Student: A lysine on a helix of bacterial 2-(hydroxymethyl)glutarate dehydrogenase sits among the aromatic and acidic side chains of an 86-residue minibinder.

The target's sequence is MYRVGDEIGLGATVKIIHQLLAGVHIAAGAEAMALAARAGIPLDVMYDVVTHAAGNSWMFENRMRHVVDGDYTPKSAVDIFVKDLGLVADTAKALHFPLPLASTALNMFTSASNAGYGKEDDSAVIKIFTGIELPQKQELP

The binder starts as GEEEMLAELRRSFGRNPEALRAVAELLMEMYGFATDHPEHLLIFIVGHGPDDLERLIAYFEESDDPNAAYIIRVLRRLLRRKRAAQ

Backbone model:
Amino acid sequence: MYRVGDEIGLGATVKIIHQLLAGVHIAAGAEAMALAARAGIPLDVMYDVVTHAAGNSWMFENRMRHVVDGDYTPKSAVDIFVKDLGLVADTAKALHFPLPLASTALNMFTSASNAGYGKEDDSAVIKIFTGIELPQKQELP
Amino acid sequence: GEEEMLAELRRSFGRNPEALRAVAELLMEMYGFATDHPEHLLIFIVGHGPDDLERLIAYFEESDDPNAAYIIRVLRRLLRRKRAAQ
């Protein structure tokens, strides 16, 4: 028997469940944008369509902007989601609770970290996909 | 425990509501978090682990906000409690 509230804490549980969604939304957005790139869709076009449609999320809109701009200067790093989705996994294990989507997202962020992108913006998770062309940051004069 | 941390946050931000507003603005920038329920905001703040709290503190260390010093003191106290509980 395990205790949830006293050992894990209500606030910590609320925050980590929020990060479950945030991480899954970033990972899903990255997969969708990578597929669009593979299919030859300009990512600024795909971004505009999604952000004006039901497939949008706050995390998609915020983070996939970075991909469209080619700017992975970290606002929130890949390794933050490795940590947070790891905490989600620990919480779920203690509760014997399955994580079909969050476990996949954790694997994606972990893969990005192992590939050397751990300190880049969490949108850099898109870089785990090969065979695609990503927008490059526009150099300013 | 977490109830004691939450009670301390209620007191600290009750004494300085403008400091809470500044933290809420940062959480809106970081997470898109917006709520009409002050207690939910405090629950979310108390949910930050040590690494997350260090990032919030670092933000306010670079901030020109007139409440930055107060916020840093509150967050450092919370951070110490979080580390002591581990």

Which lysine is it?

Tutor: The target's K15, which meets binder Y31, F44, H48 and D52. All structures and binding effects here are computed estimates that only experiments could confirm.

Student: Take E2N+E29M. In the binder's first helix, E2 packs against target G9 and L10 and hydrogen-bonds to the backbone of L10, G11 and A12. E29, in its second, grazes target W58.

Tutor: The candidate ranks far worse than the start, with no reliable binding pose. Asparagine is shorter and uncharged, so it may hold that backbone poorly, though E29M could also be responsible.

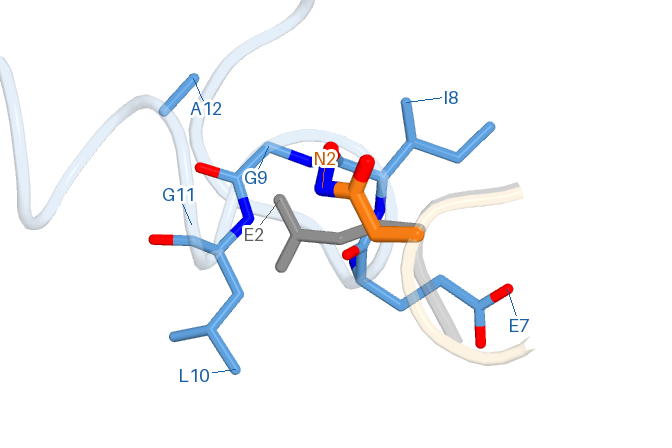
E2N beside target G9, L10, G11 and A12, with the old side chain gray, the new one orange and target residues blue. These views use one predicted model apiece and draw its polar contacts as dashes; the description keeps to bonds found in a majority of the models.

Student: What about I43A+F44N in the third helix? I43 rests on target L10, and F44 on K15 and H18.

Tutor: The pair is predicted to be very harmful, leaving the binder's placement uncertain. Both swaps remove hydrophobic surface that probably helps seat this helix.

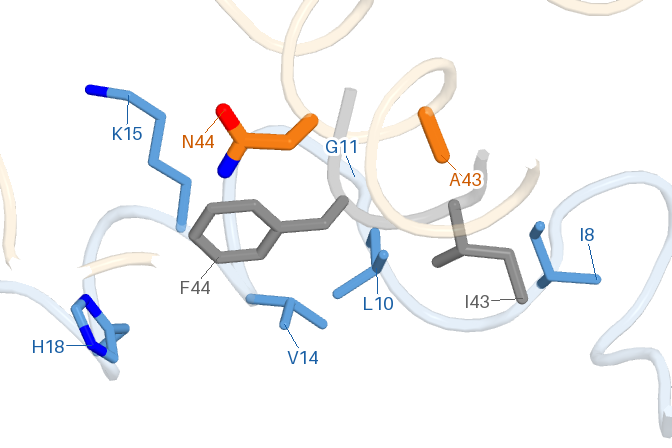
I43A+F44N near target L10, K15 and H18.

Student: And Y31F+D52E? Y31 lies against target K15 and H18. D52, in the fourth helix, forms salt bridges with K15 and K83, close to the like-charged D84.

Tutor: It ranks far worse and finds no convincing pose. These look like mild swaps, but either the lost hydroxyl or an acid reaching too far could upset a tight polar site.

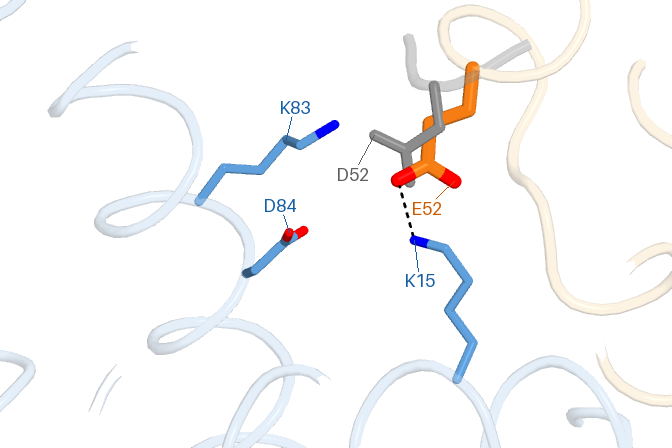
D52E with target K15, K83 and D84.

Student: E2Q+D51H+R55F changes the backbone-binding E2, along with D51, which touches target K83, and R55, which touches I80.

Tutor: This ranks far below the start too, without a dependable pose. Removing charges may spoil the pairing with the target, but no swap can be singled out.

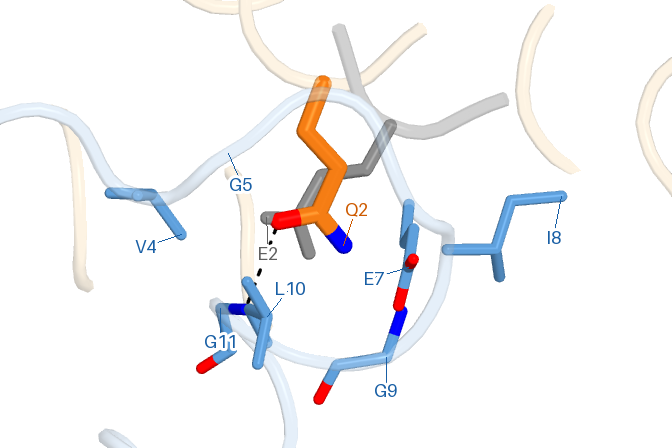
E2Q near target G9, L10 and G11.

Student: How does M28A+Y31W+H40Y fare? M28 only brushes target W58, Y31 sits on K15 and H18, and H40 has no lasting contact.

Tutor: It ranks better and becomes the current lead. The binder shifts: A28 packs against W58, while W31 meets K15, Q19 and I80 and hydrogen-bonds to D84. Y40 stays clear of the target.

The backbones of binder E29 and M30 now bond to target R63 and S76, and F33 reaches H18, though E2 loses A12 and I43 leaves L10. A smaller residue at 28 and a larger ring at 31 may together let the second helix settle in.

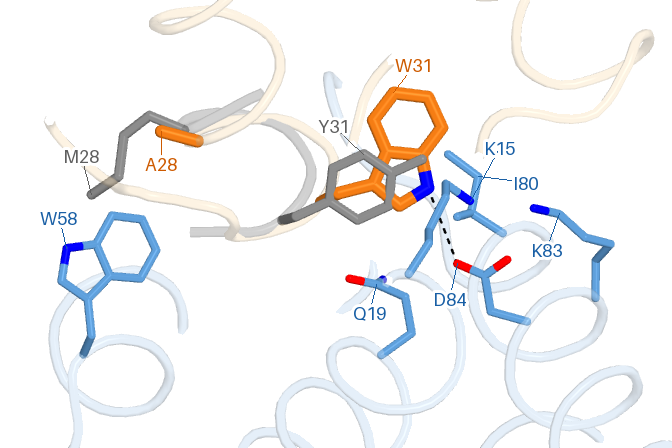
Y31W and M28A near target K15, Q19, W58, I80 and D84, with the old binder laid onto the new pose.

Student: What does H48Q do to the loop residue that leans on target K15?

Tutor: It is predicted to be helpful, and the current lead takes it on. Q48 keeps the packing and adds a hydrogen bond to K15, probably because its flexible amide can bring an oxygen up to the lysine's amino group.

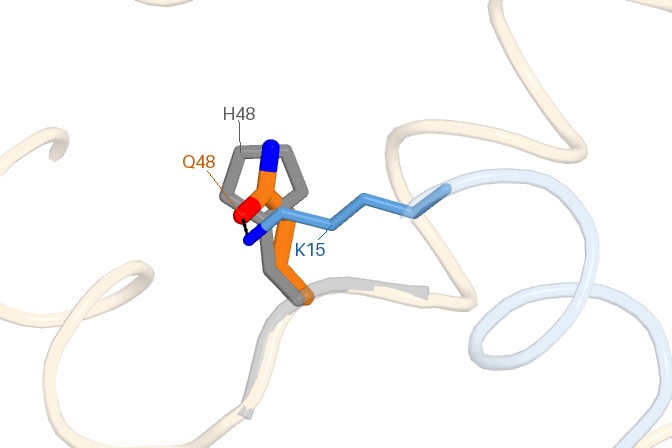
H48Q beside target K15.

Student: Consider W31Y+R55M. W31 touches target K15, Q19 and I80 and bonds to D84. R55 touches I80, near the similarly positive K83.

Tutor: That ranks worse than the current lead. Both replacements keep the packing partners, and methionine removes the like charge, but the bond to D84 disappears. Losing it may matter, though the swaps aren't separated.

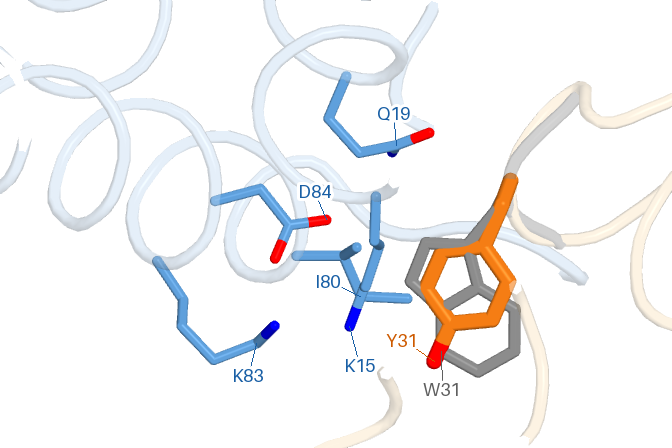
W31Y near target K15, Q19, I80 and D84.

Student: E25R reverses a charge in the second helix, where E25 has no regular target contact. Does it matter?

Tutor: It is predicted to be harmful. R25 makes no lasting contact either, so the contacts don't explain the loss.

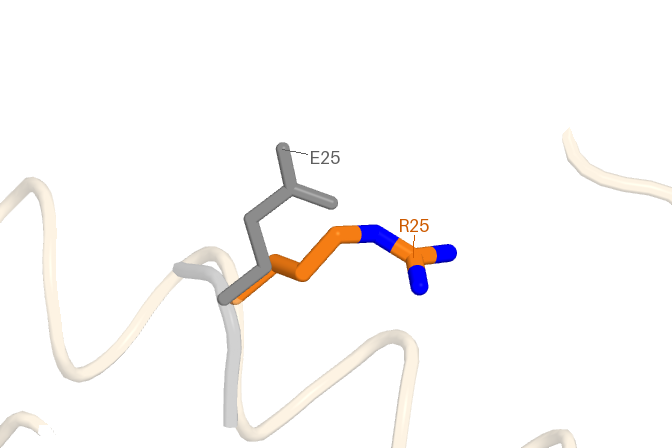
E25R, with no target residue near enough to draw.

Student: What of E29D+P50I+L56M? E29 now packs and forms a salt bridge with target K75, and its backbone bonds to R63. P50 and L56, in the fourth helix, have no steady contacts.

Tutor: The candidate ranks better, so all three swaps join the current lead. D29 keeps the same interactions, and I50 and M56 stay off the target. W31 gains a backbone hydrogen bond to Q19 but leaves K15, and F44 leaves H18. The shorter acid might draw the helix closer, or replacing proline might steady the binder.

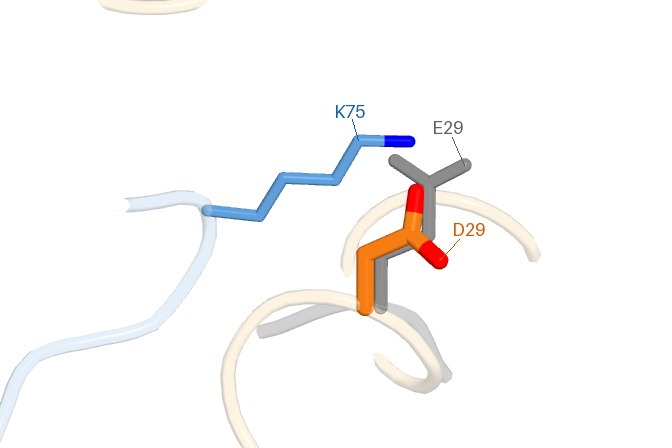
E29D beside target K75.

Student: And A34F+F44K? A34, in a loop, sits against target W58, and F44 against K15.

Tutor: It ranks far worse, with no trustworthy pose. Phenylalanine may crowd W58, and a lysine at 44 would put a positive charge beside K15.

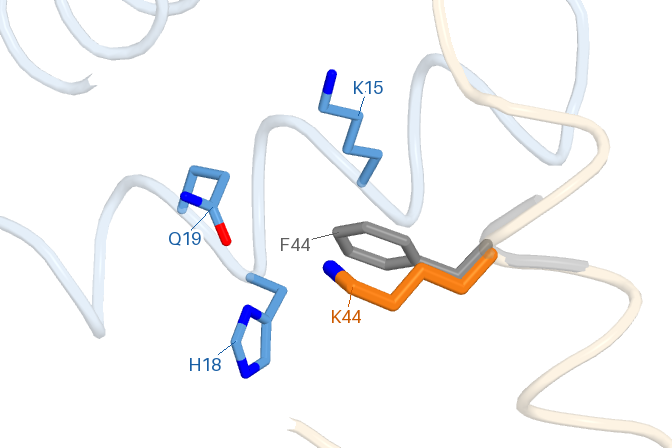
F44K near target K15, H18 and Q19, with the variant laid onto the earlier design's pose.

Student: Try D29N+F44L+D51V. D29 pairs with target K75 and bonds to R63, F44 covers K15, and D51 just skims K83.

Tutor: Together they are predicted to be very harmful. N29 keeps the backbone bond to R63 but loses K75, L44 still touches K15, and V51 has no steady partner. Binder M30 and F33 pick up contacts, while W31 loses its bond to Q19 and I43 its contact with V14. The missing charges or the missing ring could be responsible.

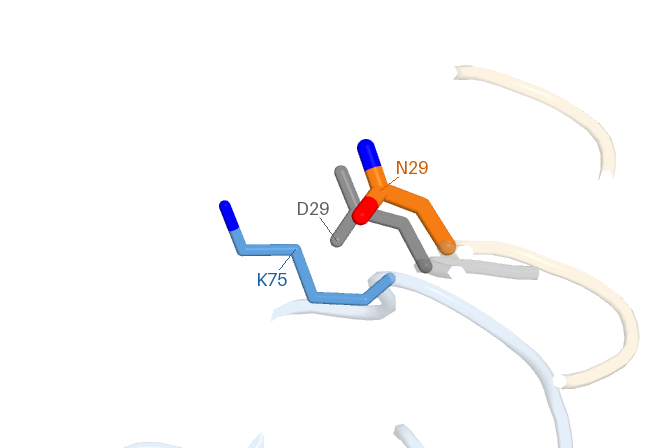
D29N beside target K75.

Student: What happens with F44V alone, replacing that ring on target K15?

Tutor: It falls far below the current lead in rank. V44 has no stable target contact, and the W31 bond to Q19 and I43 contact with V14 go again, despite new packing by M30, F33 and I43. Valine is hydrophobic but seems too short to cover the lysine's carbon chain.

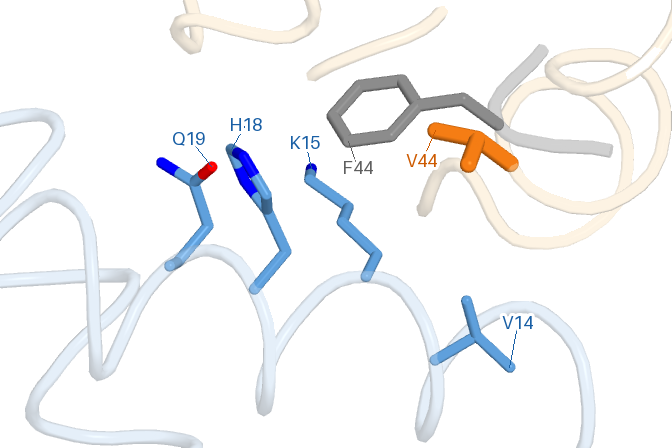
F44V near target V14, K15, H18 and Q19.

Student: How about I43L+D65E? I43 touches target V14, while D65 lies in a loop without regular contact.

Tutor: This ranks better and is the new current lead. L43 spreads across L10, G11 and V14, whereas E65 remains off the target. Leucine branches farther from the backbone, which may suit this nonpolar patch, although D65E could contribute.

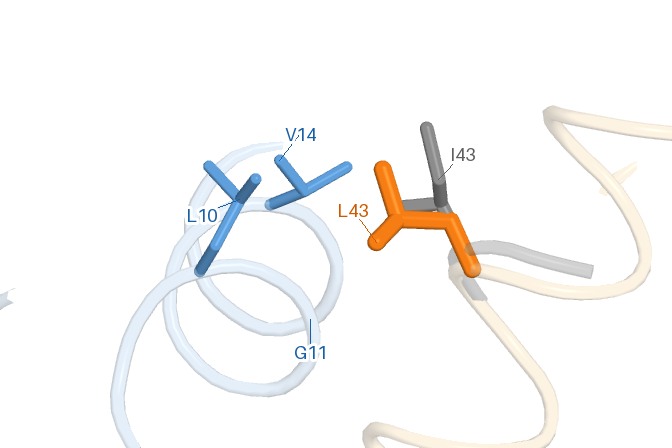
I43L against target L10, G11 and V14.

Student: Take E2Y+W31S+G32L. E2 touches target L10 and bonds to G11's backbone. W31 packs and bonds with Q19, and the loop residue G32 grazes H18, W58, M59 and R63.

Tutor: The set is predicted to be very harmful, and no pose is convincing. It removes an acid and a broad ring, and adds bulk where glycine probably has little room. Any of these might be enough.

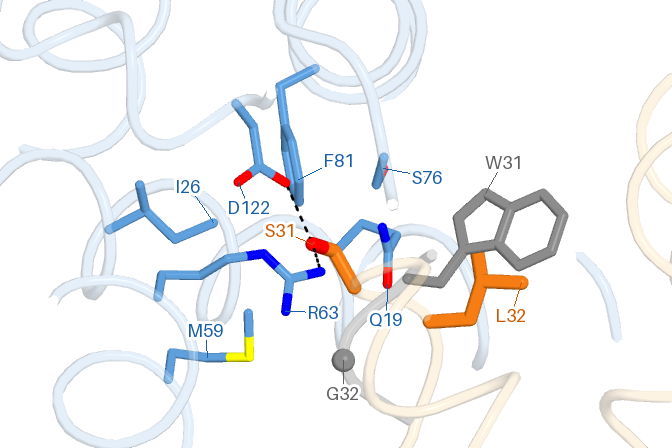
W31S and G32L near target Q19, M59 and R63.

Student: And A34V+D52W, with A34 against target W58 and D52 bridging K15 and K83?

Tutor: It ranks far worse, and the binder's position becomes uncertain. Tryptophan cannot form those salt bridges, and valine may press on W58.

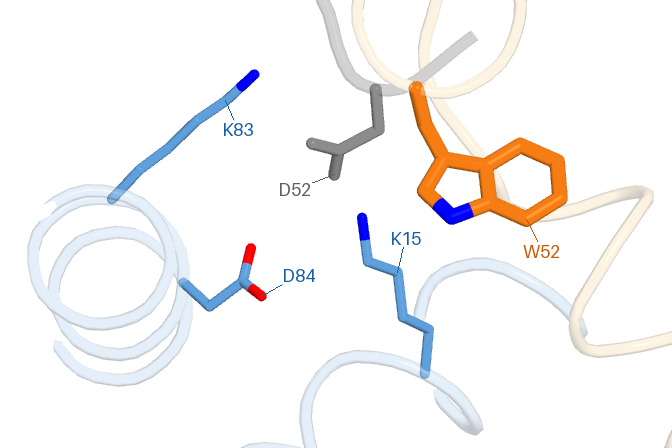
D52W near target K15, K83 and D84.

Student: What about E2L+G47L+Y59W? E2 holds target L10 and G11, G47 in the third helix barely reaches G11, A12 and K15, and Y59 in the fourth has no steady contact.

Tutor: This candidate also ranks far worse. L2 merely brushes G5, L47 packs on G11, and W59 stays clear. Binder L6 and Y40 meet target M1 and Y2, but L43 loses its whole patch. L47 may wedge the helix away, and leucine at 2 cannot replace the acid's hydrogen bond.

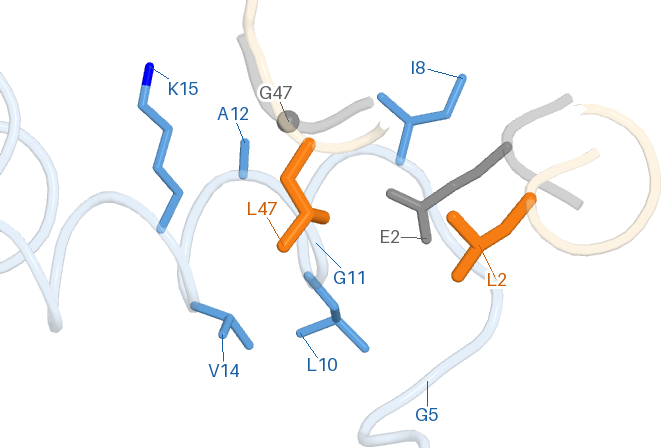
E2L and G47L near target G5, L10, G11 and V14.

Student: What does D52W do by itself, at the aspartate between target K15 and K83?

Tutor: It is predicted to be very harmful even alone, with no reliable pose. The lysines apparently favor a compact acid, enough to outweigh any repulsion from target D84.

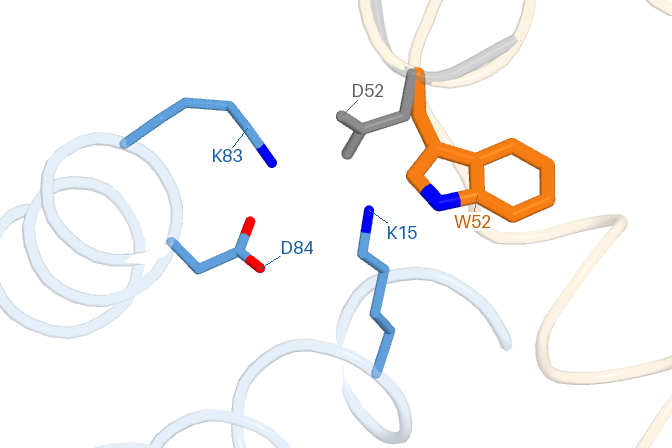
D52W near target K15, K83 and D84, with the variant laid onto the earlier design's pose.

Student: And Y59H, where the tyrosine has no lasting target contact?

Tutor: It is predicted to be harmless, ranking about level with the current lead, which stays unchanged. H59 makes no steady contact either. The salt bridge from binder D29 to target K75 drops out, suggesting that it is not essential.

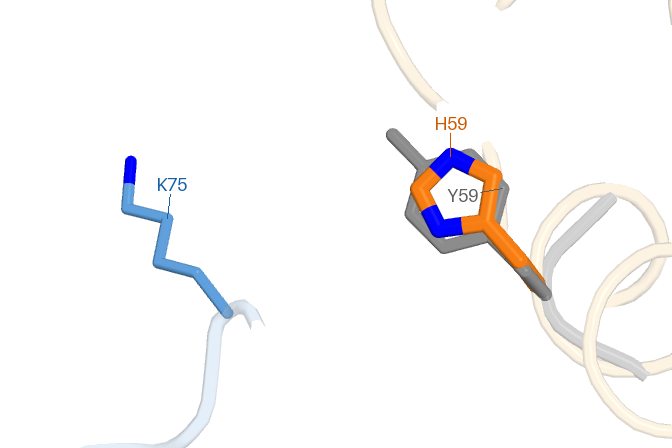
Y59H, with target K75 drawn.

Student: How does A34I fare, enlarging the alanine on target W58?

Tutor: It ranks worse. I34 still packs on W58 and F44 regains H18, but W31 loses its backbone bond to Q19. The extra bulk may nudge the loop out of place.

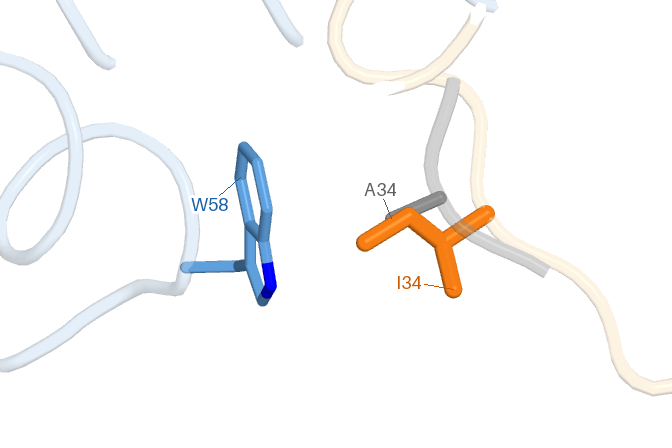
A34I against target W58.

Student: So which design comes out on top?

Tutor: The one carrying M28A+E29D+Y31W+H40Y+I43L+H48Q+P50I+L56M+D65E. It ranks far better than the start, and its interface is predicted with confidence.

Its sequence is GEEEMLAELRRSFGRNPEALRAVAELLADMWGFATDHPEYLLLFIVGQGIDDLERMIAYFEESDEPNAAYIIRVLRRLLRRKRAAQ

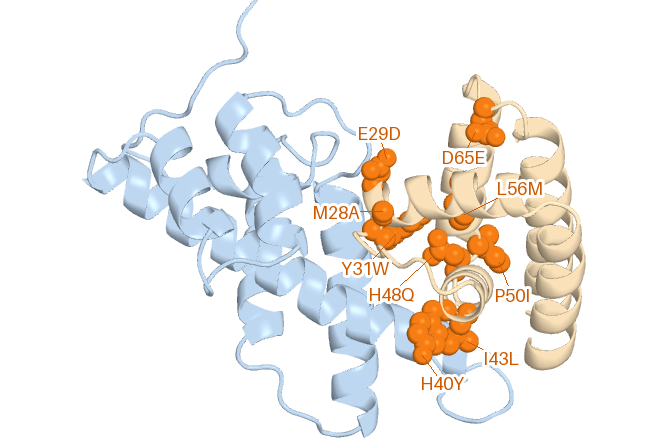
The final complex, with the target pale blue, the binder pale orange and side chains that differ from the start as orange spheres.

Student: What does this target want from a binder?

Tutor: The predictions favor surrounding target K15 with a ring at binder position 44, a hydrogen-bonding amide at 48 and a short acid at 52 that also reaches K83. Single swaps support each of these. They also favor alanine at 34 against target W58.

Evidence from combined swaps points to alanine at 28 beside W58, tryptophan at 31 on Q19, leucine at 43 over L10, G11 and V14, and glutamate at 2 for the backbone of G11. Binder D29 and M30 add backbone bonds to R63 and S76, while F33 covers H18 and R55 rests on I80.

The predictions disfavor shrinking F44, putting bulk in place of D52 or A34, and making position 25 positive. Enlarging the binder's G32 or G47 also looks risky, though neither swap appears alone.